# An antibody Fv against a YgiT-type zinc finger protein

The surface covered by this antibody Fv combines an extended strand, one face of a helix and the C-terminal tail of its target, a YgiT-type zinc finger domain-containing protein from Limnochorda pilosa. All structures and outcomes here are model predictions, so experiments might show different effects on binding.

Target sequence: MRCRCGGEQTLIHRDVVRSTTTGEEVRVGHVPHLICTRCGRTVLTPEMDRRVADAVAFAAERGATVLA

Starting Fv: VH: QVQLVQSGAEVKKPGSSVKVSCKASGGSINNFRLSWVRQAPGQGLEWMGWIFPKKGITNYAQKFQGRVIITADESSNTAYMELNSLKSEDTAVYYCAKRVLEVTYRRGKPTLQMTMIWGQGTMVTVSS VL: DIVLTQTPLSLPVSLGDQASISCRSSQSLLNSNGNTQLHWYLQKPGQSPKLLIYKVSNRASGVPDRFSGSGSGTDFTLKISRVEAEDLGVYFCSQDLKLSQITFGAGTKLELK

The predicted pose of the binder on its target:
């Protein structure tokens, strides 16, 4: 696992925040990220990025607008 | 976690305007829809409108159309609700509020939870 | 506009009682996606409202399971199986069938006898 800067990457877990097309904030918990031990840059794996997108779509379908 | 902090109480005369602020922290105001709701003393809740800054969309309750202006300033992470031509009937606590959807996975299956975040409220008193 | 009618407007209880609050809509709150857009809020004295139940029967984050919601179409009920002191306050139903027409019931005050 290599960062663009050449540093080694390690796995961390963080929440990811996105929004639906109608403006609901969606927090997806405990998502694996790669963080560079040299430069600190963080990225999602392509698989986890897809899972985040699926989680947002799931939330949009079920979490229809509330309030006020 | 986003928090919403509103401006302080105001006393206004009939015919004037008020502009209440709602500052977000822990997240960008650009990324969520923010609603304004008011409550007259001893009364129920009344929705005024919402803004979604990312899309540049506002929506106002018919009752307030033409008197209310809801805006957001991304650089200060603050939304504003301006109510014009104030009357004594506009005496109320004004709230900003947002919805939060949380998705967690248990054994590979997503589960949804929801809550609301509200500002602390801003008392606006309209009296002569 | 969609009118929400709550009954009762005041509900005196003793701690440990079961409580039941009704909300009736002037029209169906079922949307084309099969979601019924009826929600419940609790406002404790001196506090901002708090989302309690969304879409008829789903408890919001951190809401105890003694709260339950039911109903369909135009008739909805919030139940508290065993009232605790922290449950006292005003309960509002709300609908957002259309995002341009969000409305609230007048409220039900849950208070000690």
């Amino acid at each position: 696992m290599r960062c663009r800067c050449g540093g080694e990457q390690t796995l961390i877990h963080r929440d990811v925040v996105r929004s639906t097309t109608t403006g609901e904030e969606v927090r997806v918990g405990h998502v694996p990220h790669l963080i560079c031990t040299r430069c600190g840059r963080t990225v999602l794996t392509p698989e986890m990025d897809r899972r985040v997108a699926d989680a947002v779509a799931f939330a949009a379908e079920r979490g229809a607008t509330v309030l006020a | 976690q986003v928090q919403l902090v509103q401006s302080g109480a105001e006393v206004k005369k009939p015919g004037s305007s008020v502009k209440v602020s709602c500052k977000a922290s822990g997240g960008s105001i650009n990324n969520f829809r923010l609603s304004w709701v008011r409550q007259a003393p001893g009364q129920g809740l009344e929705w005024m409108g919402w803004i979604f800054p990312k899309k540049g969309i506002t929506n106002y309750a018919q009752k307030f159309q033409g008197r209310v202006i809801i805006t957001a300033d991304e650089s200060s992470n603050t939304a504003y609700m301006e109510l014009n031509s104030l009357k004594s009937e506009d005496t109320a606590v004004y709230y900003c509020a947002k919805r939060v959807l949380e998705v967690t996975y248990r054994r590979g299956k997503p589960t949804l939870q929801m809550t609301m975040i509200w500002g602390q409220g801003t008392m606006v008193t309209v009296s002569s | 506009d969609i009118v929400l009618t709550q009954t009762p407007l005041s509900l005196p209880v003793s701690l440990g009682d079961q409580a039941s609050i009704s909300c009736r809509s002037s029209q169906s709150l079922l949307n084309s996606n099969g979601n019924t857009q009826l929600h419940w809020y609790l406002q404790k004295p001196g506090q901002s409202p708090k989302l309690l139940i969304y879409k008829v029967s789903n408890r919001a984050s951190g809401v105890p399971d003694r709260f339950s919601g039911s109903g369909s179409g135009t008739d909805f009920t919030l139940k508290i199986s065993r009232v605790e002191a922290e449950d006292l306050g005003v309960y509002f139903c709300s609908q957002d069938l259309k995002l341009s027409q969000i409305t609230f019931g007048a409220g039900t005050k849950l208070e000690l006898k």

Binder residues are marked HC (heavy chain) or LC (light chain) and numbered sequentially along each chain; unmarked residues belong to the target. In the starting model, HC CDR3 pairs with the strand at E25 and R27 and lies against the helix at A55, F58 and A59. HC CDR1 and CDR2 meet the turn around T22, while both chains hold the tail, A64 to A68. Each mutant is built on the current lead, initially the starting Fv, and compared with it.

## The helix face and the tail

The first mutant is HC T111I/LC Y54L. HC T111, in CDR3, grazes F58, and the framework residue LC Y54 grazes V66. With these mutations, the Fv likely ranks alongside the current lead as a binder, and the lead is kept. The isoleucine still only brushes F58, the leucine makes no steady contact, and HC R99 and HC M116 lose some contacts. Both positions appear peripheral enough to tolerate these swaps.

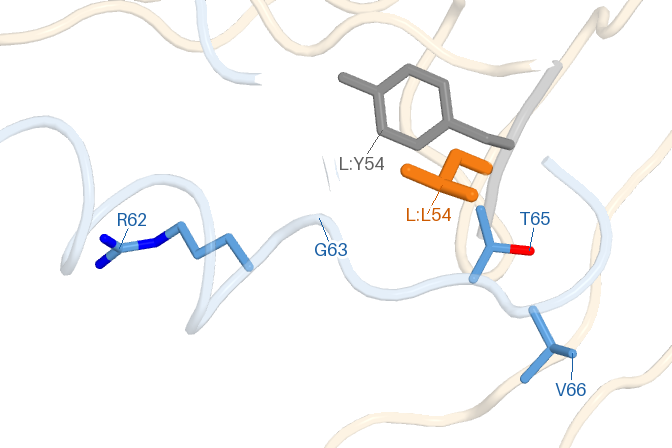
LC Y54L near target R62, G63, T65 and V66, with the old side chain gray, the new one orange and target residues blue. Throughout, dashed lines are the polar contacts of just the one model drawn; the text goes by what most predictions agree on, which may be fewer bonds.

In HC S35T/P110I, the CDR1 serine being replaced hydrogen-bonds to the L67 backbone, and the CDR3 proline rests on F58. Predicted affinity for the target worsens. The threonine keeps a hydroxyl but loses the bond. The isoleucine still meets F58, yet HC V103 loses its packing against A55 and F58. Proline restricts the backbone, so replacing it may loosen the loop, though the lost bond could matter too.

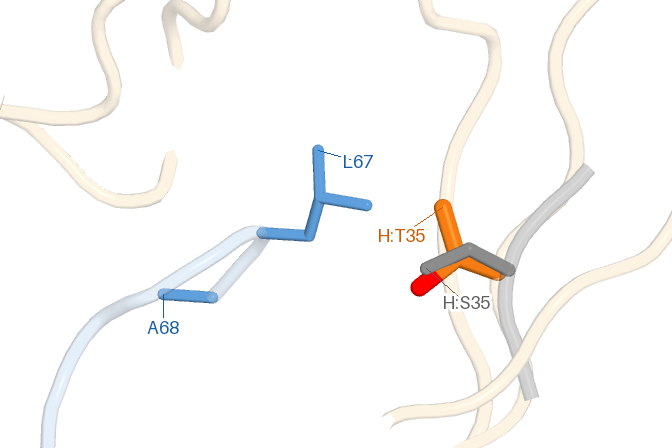
HC S35T beside target L67 and A68.

HC P110I/LC Q37Y pairs the same proline replacement over F58 with a change to a CDR1 glutamine that skims A64 and T65. Set against the current lead, this mutant is a weaker predicted binder. The tyrosine gains packing on T65, but HC V103 again comes away from F58. That repeated loss suggests the proline helps seat its loop on the helix, although it is never changed alone.

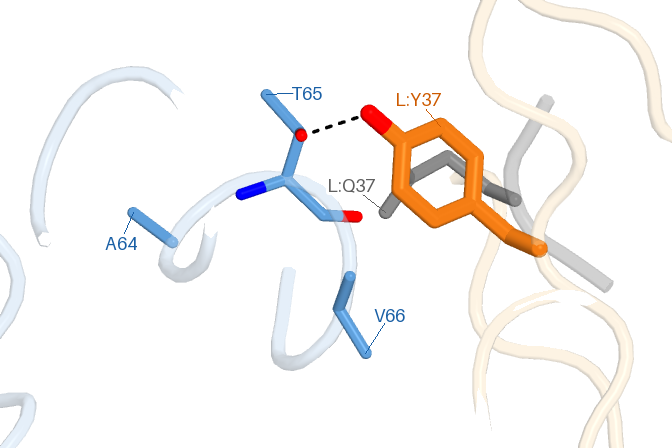
LC Q37Y beside target A64, T65 and V66.

## The CDR loops around the helix and tail

HC K55E/LC N31D introduces two acidic residues. HC K55, in CDR2, lightly touches T21, and LC N31, in CDR1, has no steady contact. The resulting Fv likely ranks above the current lead, and it becomes the new lead.

The glutamate makes no steady contact, but LC D31 and LC N33 now lie against V66, and LC N35 hydrogen-bonds to the E61 backbone. HC R99 gives up contacts with A64 and T65. Aspartate often stabilizes turns by accepting backbone hydrogen bonds, so it may shape LC CDR1 to fit the tail. An effect of the HC charge reversal remains possible.

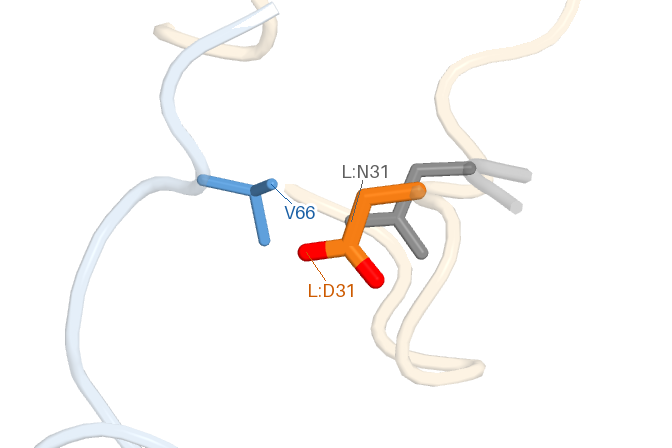
LC N31D beside target V66.

HC L101A/V103W alters two CDR3 residues. HC L101 pairs its backbone with E25 and R27 and nestles among E24, V26, A59 and G63. HC V103 continues the pairing with R27 and G29 and touches A55 and F58. Modelled affinity falls sharply, and no reliable pose emerges. There are no new contacts to inspect, but alanine would plausibly leave a cavity between strand and helix, while tryptophan could crowd the helix.

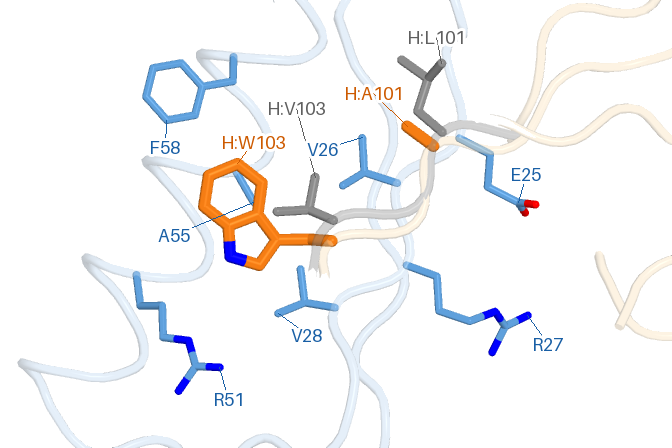
HC L101A/V103W with target E25 to V28, R51, A55 and F58.

HC S28T/LC D31N changes an HC CDR1 serine with no steady contact and reverts the aspartate lying on V66. The mutant is expected to bind more weakly than the current lead. The threonine remains out of contact, and the pose shifts. LC CDR1 moves toward T65, losing its V66 packing and its bond to E61. Since those contacts arrived with the aspartate, their loss supports a role for it in positioning the loop.

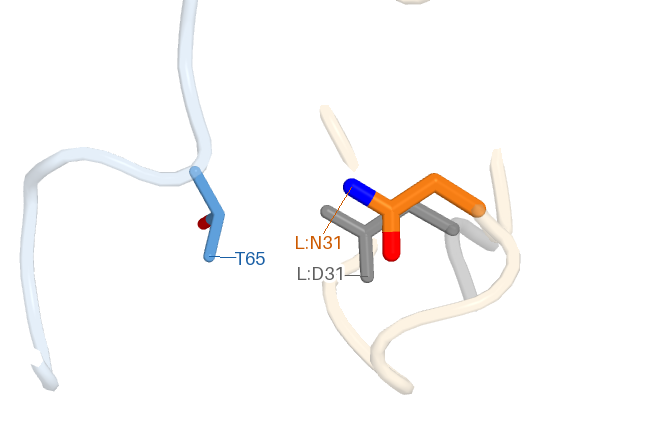
LC D31N near target T65, with the old binder laid onto the new pose.

HC V103F/Y105Q changes the valine that contacts A55 and F58 and the CDR3 tyrosine that covers R51 and A55. With this pair, the Fv likely ranks far below the current lead. The phenylalanine retains the backbone pairing and helix contacts, but the glutamine has no steady partner, and the pose shifts. Extra bulk at HC 103, loss of the ring at HC 105, or both may unsettle the fit.

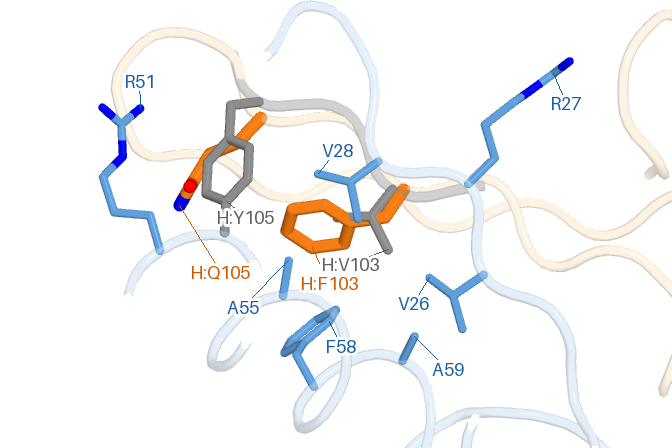
HC V103F/Y105Q with target V26 to V28, R51, A55, F58 and A59.

## The turn around T22 and the light chain contacts

HC R33N/LC N35E replaces a CDR1 arginine that hydrogen-bonds to the backbone of T22 and G23 and forms a salt bridge with E24, along with the asparagine bonded to the E61 backbone. Predicted affinity drops steeply. HC N33 preserves the hydrogen bonds but, being neutral, cannot form the salt bridge. LC E35 loses contact, plausibly because a carboxylate cannot donate a hydrogen bond and is repelled by E61. Either change could be costly.

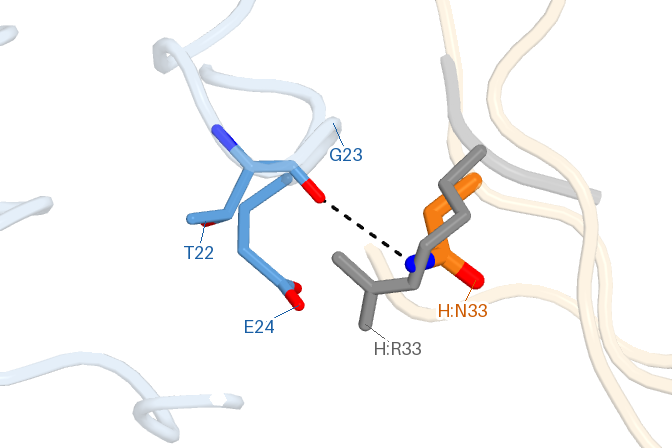
HC R33N beside target T22, G23 and E24.

In HC F52Y/LC D31S, the original CDR2 phenylalanine lies over T22 and G23, and the aspartate over V66. Against the current lead, this is a weaker binder in the model. The tyrosine keeps the ring's contacts, but the pose shifts, LC S31 makes no steady contact and LC N33 leaves V66. Like asparagine, serine seems unable to hold the loop as aspartate does, although the tyrosine may contribute.

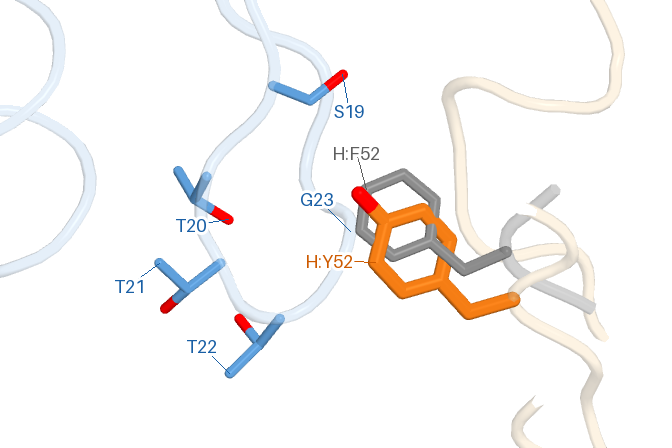
HC F52Y beside target S19 to G23.

HC F52Y/LC N35T combines that ring substitution over T22 and G23 with replacement of the asparagine bonded to E61. The Fv likely ranks below the current lead. The tyrosine again keeps its packing, while the threonine, perhaps too short, loses the bond. The pose shifts, and HC Y105 leaves R51. The added hydroxyl at HC 52 finds no hydrogen-bond partner on the target in either mutant.

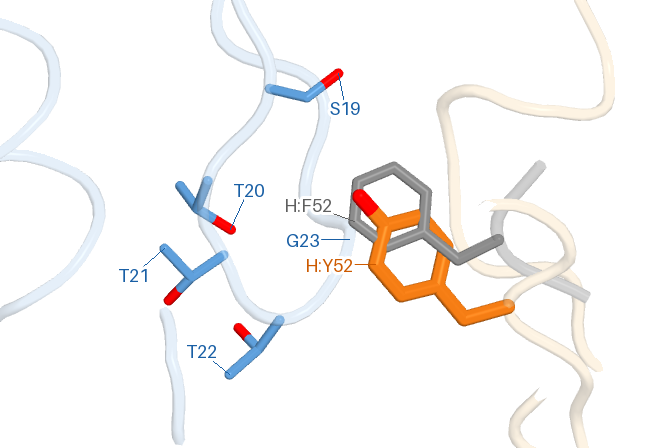
HC F52Y with the target segment S19 to G23.

LC Q37L/D96N changes the glutamine skimming A64 and T65 and a CDR3 aspartate that hydrogen-bonds to T65. Computed affinity for the target declines. The leucine rests on T65, while the asparagine switches to L67, bonding to its backbone. Farther away, the salt bridge between HC R33 and E24 disappears. The new tail contacts apparently fail to make up for those displaced.

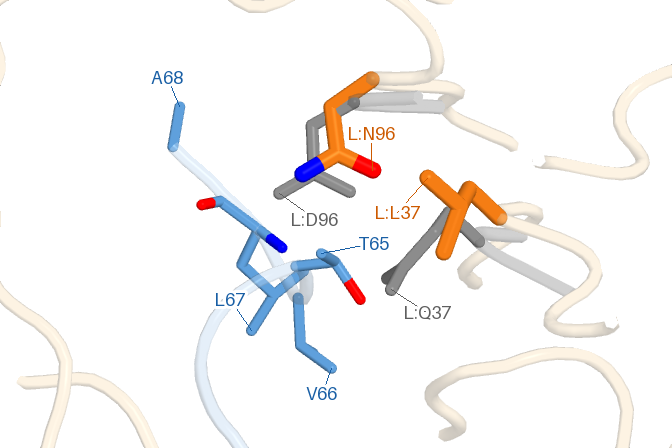
LC Q37L/D96N with target T65 to A68, the old binder laid onto the new pose.

HC R33V/LC Q37F replaces the arginine engaging T22, G23 and E24, plus the same lightly touching glutamine. This mutant is predicted to be a much weaker binder than the current lead. The valine keeps the G23 contacts but loses both the T22 bond and the salt bridge. The phenylalanine only skims the tail, and the pose shifts. Both replacements of HC R33 accompany large setbacks, suggesting that its long, positive side chain matters.

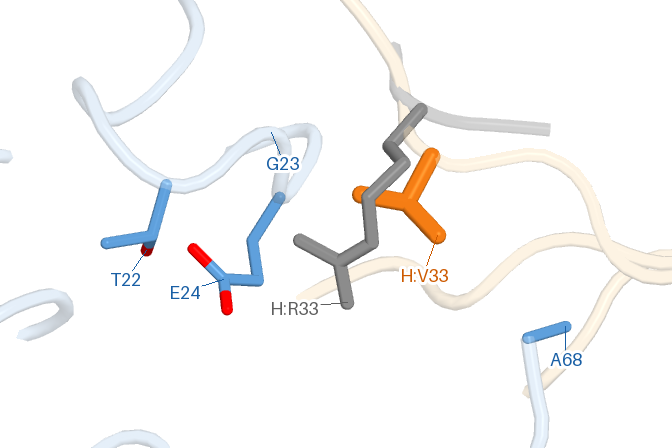
HC R33V with target T22, G23, E24 and A68.

## The strand-helix groove and surrounding loops

HC L101Y/LC D96T changes the leucine lodged among E24, V26, A59 and G63 and the aspartate bonded to T65. With these mutations, the Fv likely ranks below the current lead. The tyrosine maintains the strand pairing but loses A59, and the threonine touches L67 instead of bonding to T65. LC CDR1 also loses contacts with V66 and E61. A flat ring may fit the groove less well than leucine, though the lost T65 bonding offers another explanation.

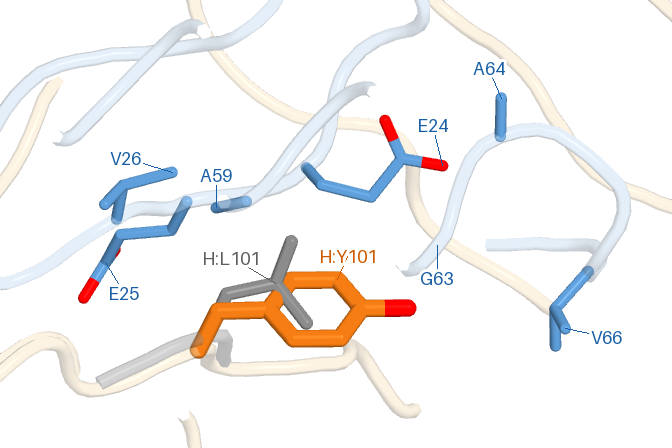
HC L101Y with target E24 to V26, A59, G63, A64 and V66.

HC L101G/LC K55R removes that leucine side chain from the groove and alters a CDR2 lysine that lies against R62 and bonds to its backbone. Expected affinity worsens greatly, and the model cannot place the Fv with confidence. Arginine preserves the lysine's charge, whereas glycine would empty the groove and make the strand more flexible. Together with the alanine mutant, this points to the missing leucine as the likelier cause.

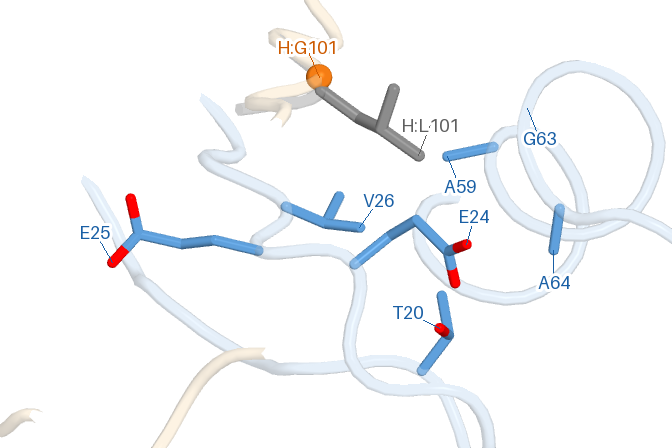
HC L101G with target E24 to V26, A59, G63 and A64.

HC S28T/LC Q101N makes conservative changes in HC CDR1 and LC CDR3, where neither original residue steadily touches the target. Set against the current lead, the mutant is a stronger predicted binder and takes its place. Neither new residue makes steady contact, but HC R99 gains backbone pairing with E25, and HC V100 now rests against E25. The effect is presumably indirect, and the contacts do not explain how it arises. HC S28T also appeared in a poorer mutant, so it cannot be credited alone.

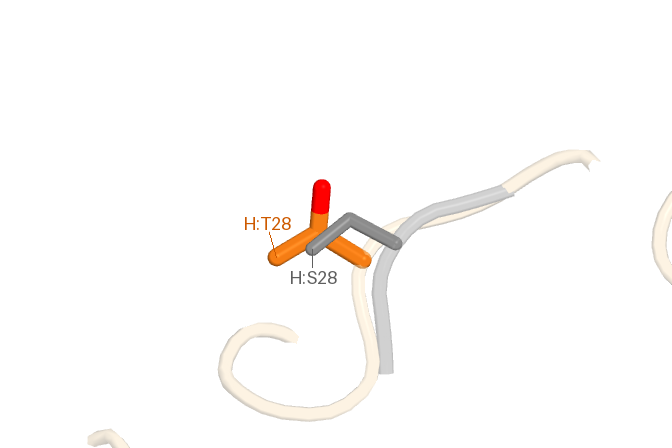
HC S28T, with no target residue close enough to be drawn.

## What this target wants from a binder

The best design carries HC S28T/K55E and LC N31D/Q101N. It is predicted to bind far better than the starting Fv, with moderate confidence in its modelled interface.

Final Fv: VH: QVQLVQSGAEVKKPGSSVKVSCKASGGTINNFRLSWVRQAPGQGLEWMGWIFPKEGITNYAQKFQGRVIITADESSNTAYMELNSLKSEDTAVYYCAKRVLEVTYRRGKPTLQMTMIWGQGTMVTVSS VL: DIVLTQTPLSLPVSLGDQASISCRSSQSLLDSNGNTQLHWYLQKPGQSPKLLIYKVSNRASGVPDRFSGSGSGTDFTLKISRVEAEDLGVYFCSQDLKLSNITFGAGTKLELK

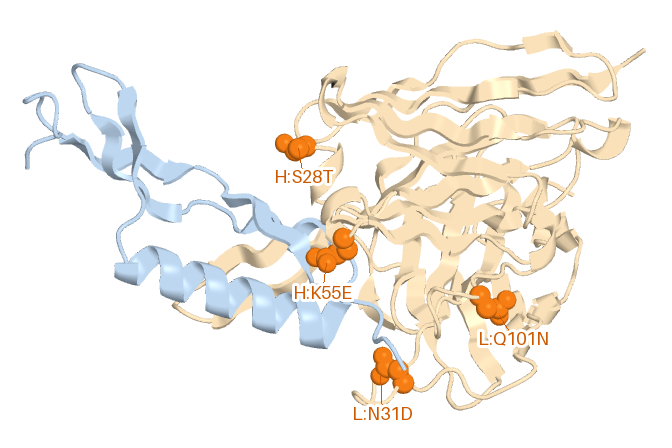
The final complex, with the target pale blue, the binder pale orange and side chains that differ from the start shown as orange spheres.

The predictions favor an HC CDR3 that pairs with the target's backbone at E25, R27 and G29 while laying hydrophobic side chains against the helix. That means leucine at HC 101, compact valine at HC 103, tyrosine at HC 105 and proline at HC 110. Acidic E24 and E25 are matched by positive HC R33, K98 and R99, and HC F52 covers the turn. On the light chain, the favored arrangement has aspartate at LC 31 beside V66, asparagine at LC 35 bonding to the E61 backbone, and aspartate at LC 96 bonding to T65.

The same predictions argue against emptying the groove at HC 101, placing large rings at HC 101 or 103, or removing the charge at HC 33. Hydrophobic replacements at LC 37 show no benefit, even when they add contact. Because every mutant carries two mutations, these preferences are inferences, but they point toward preserving the central contacts and refining the surrounding loops with modest changes.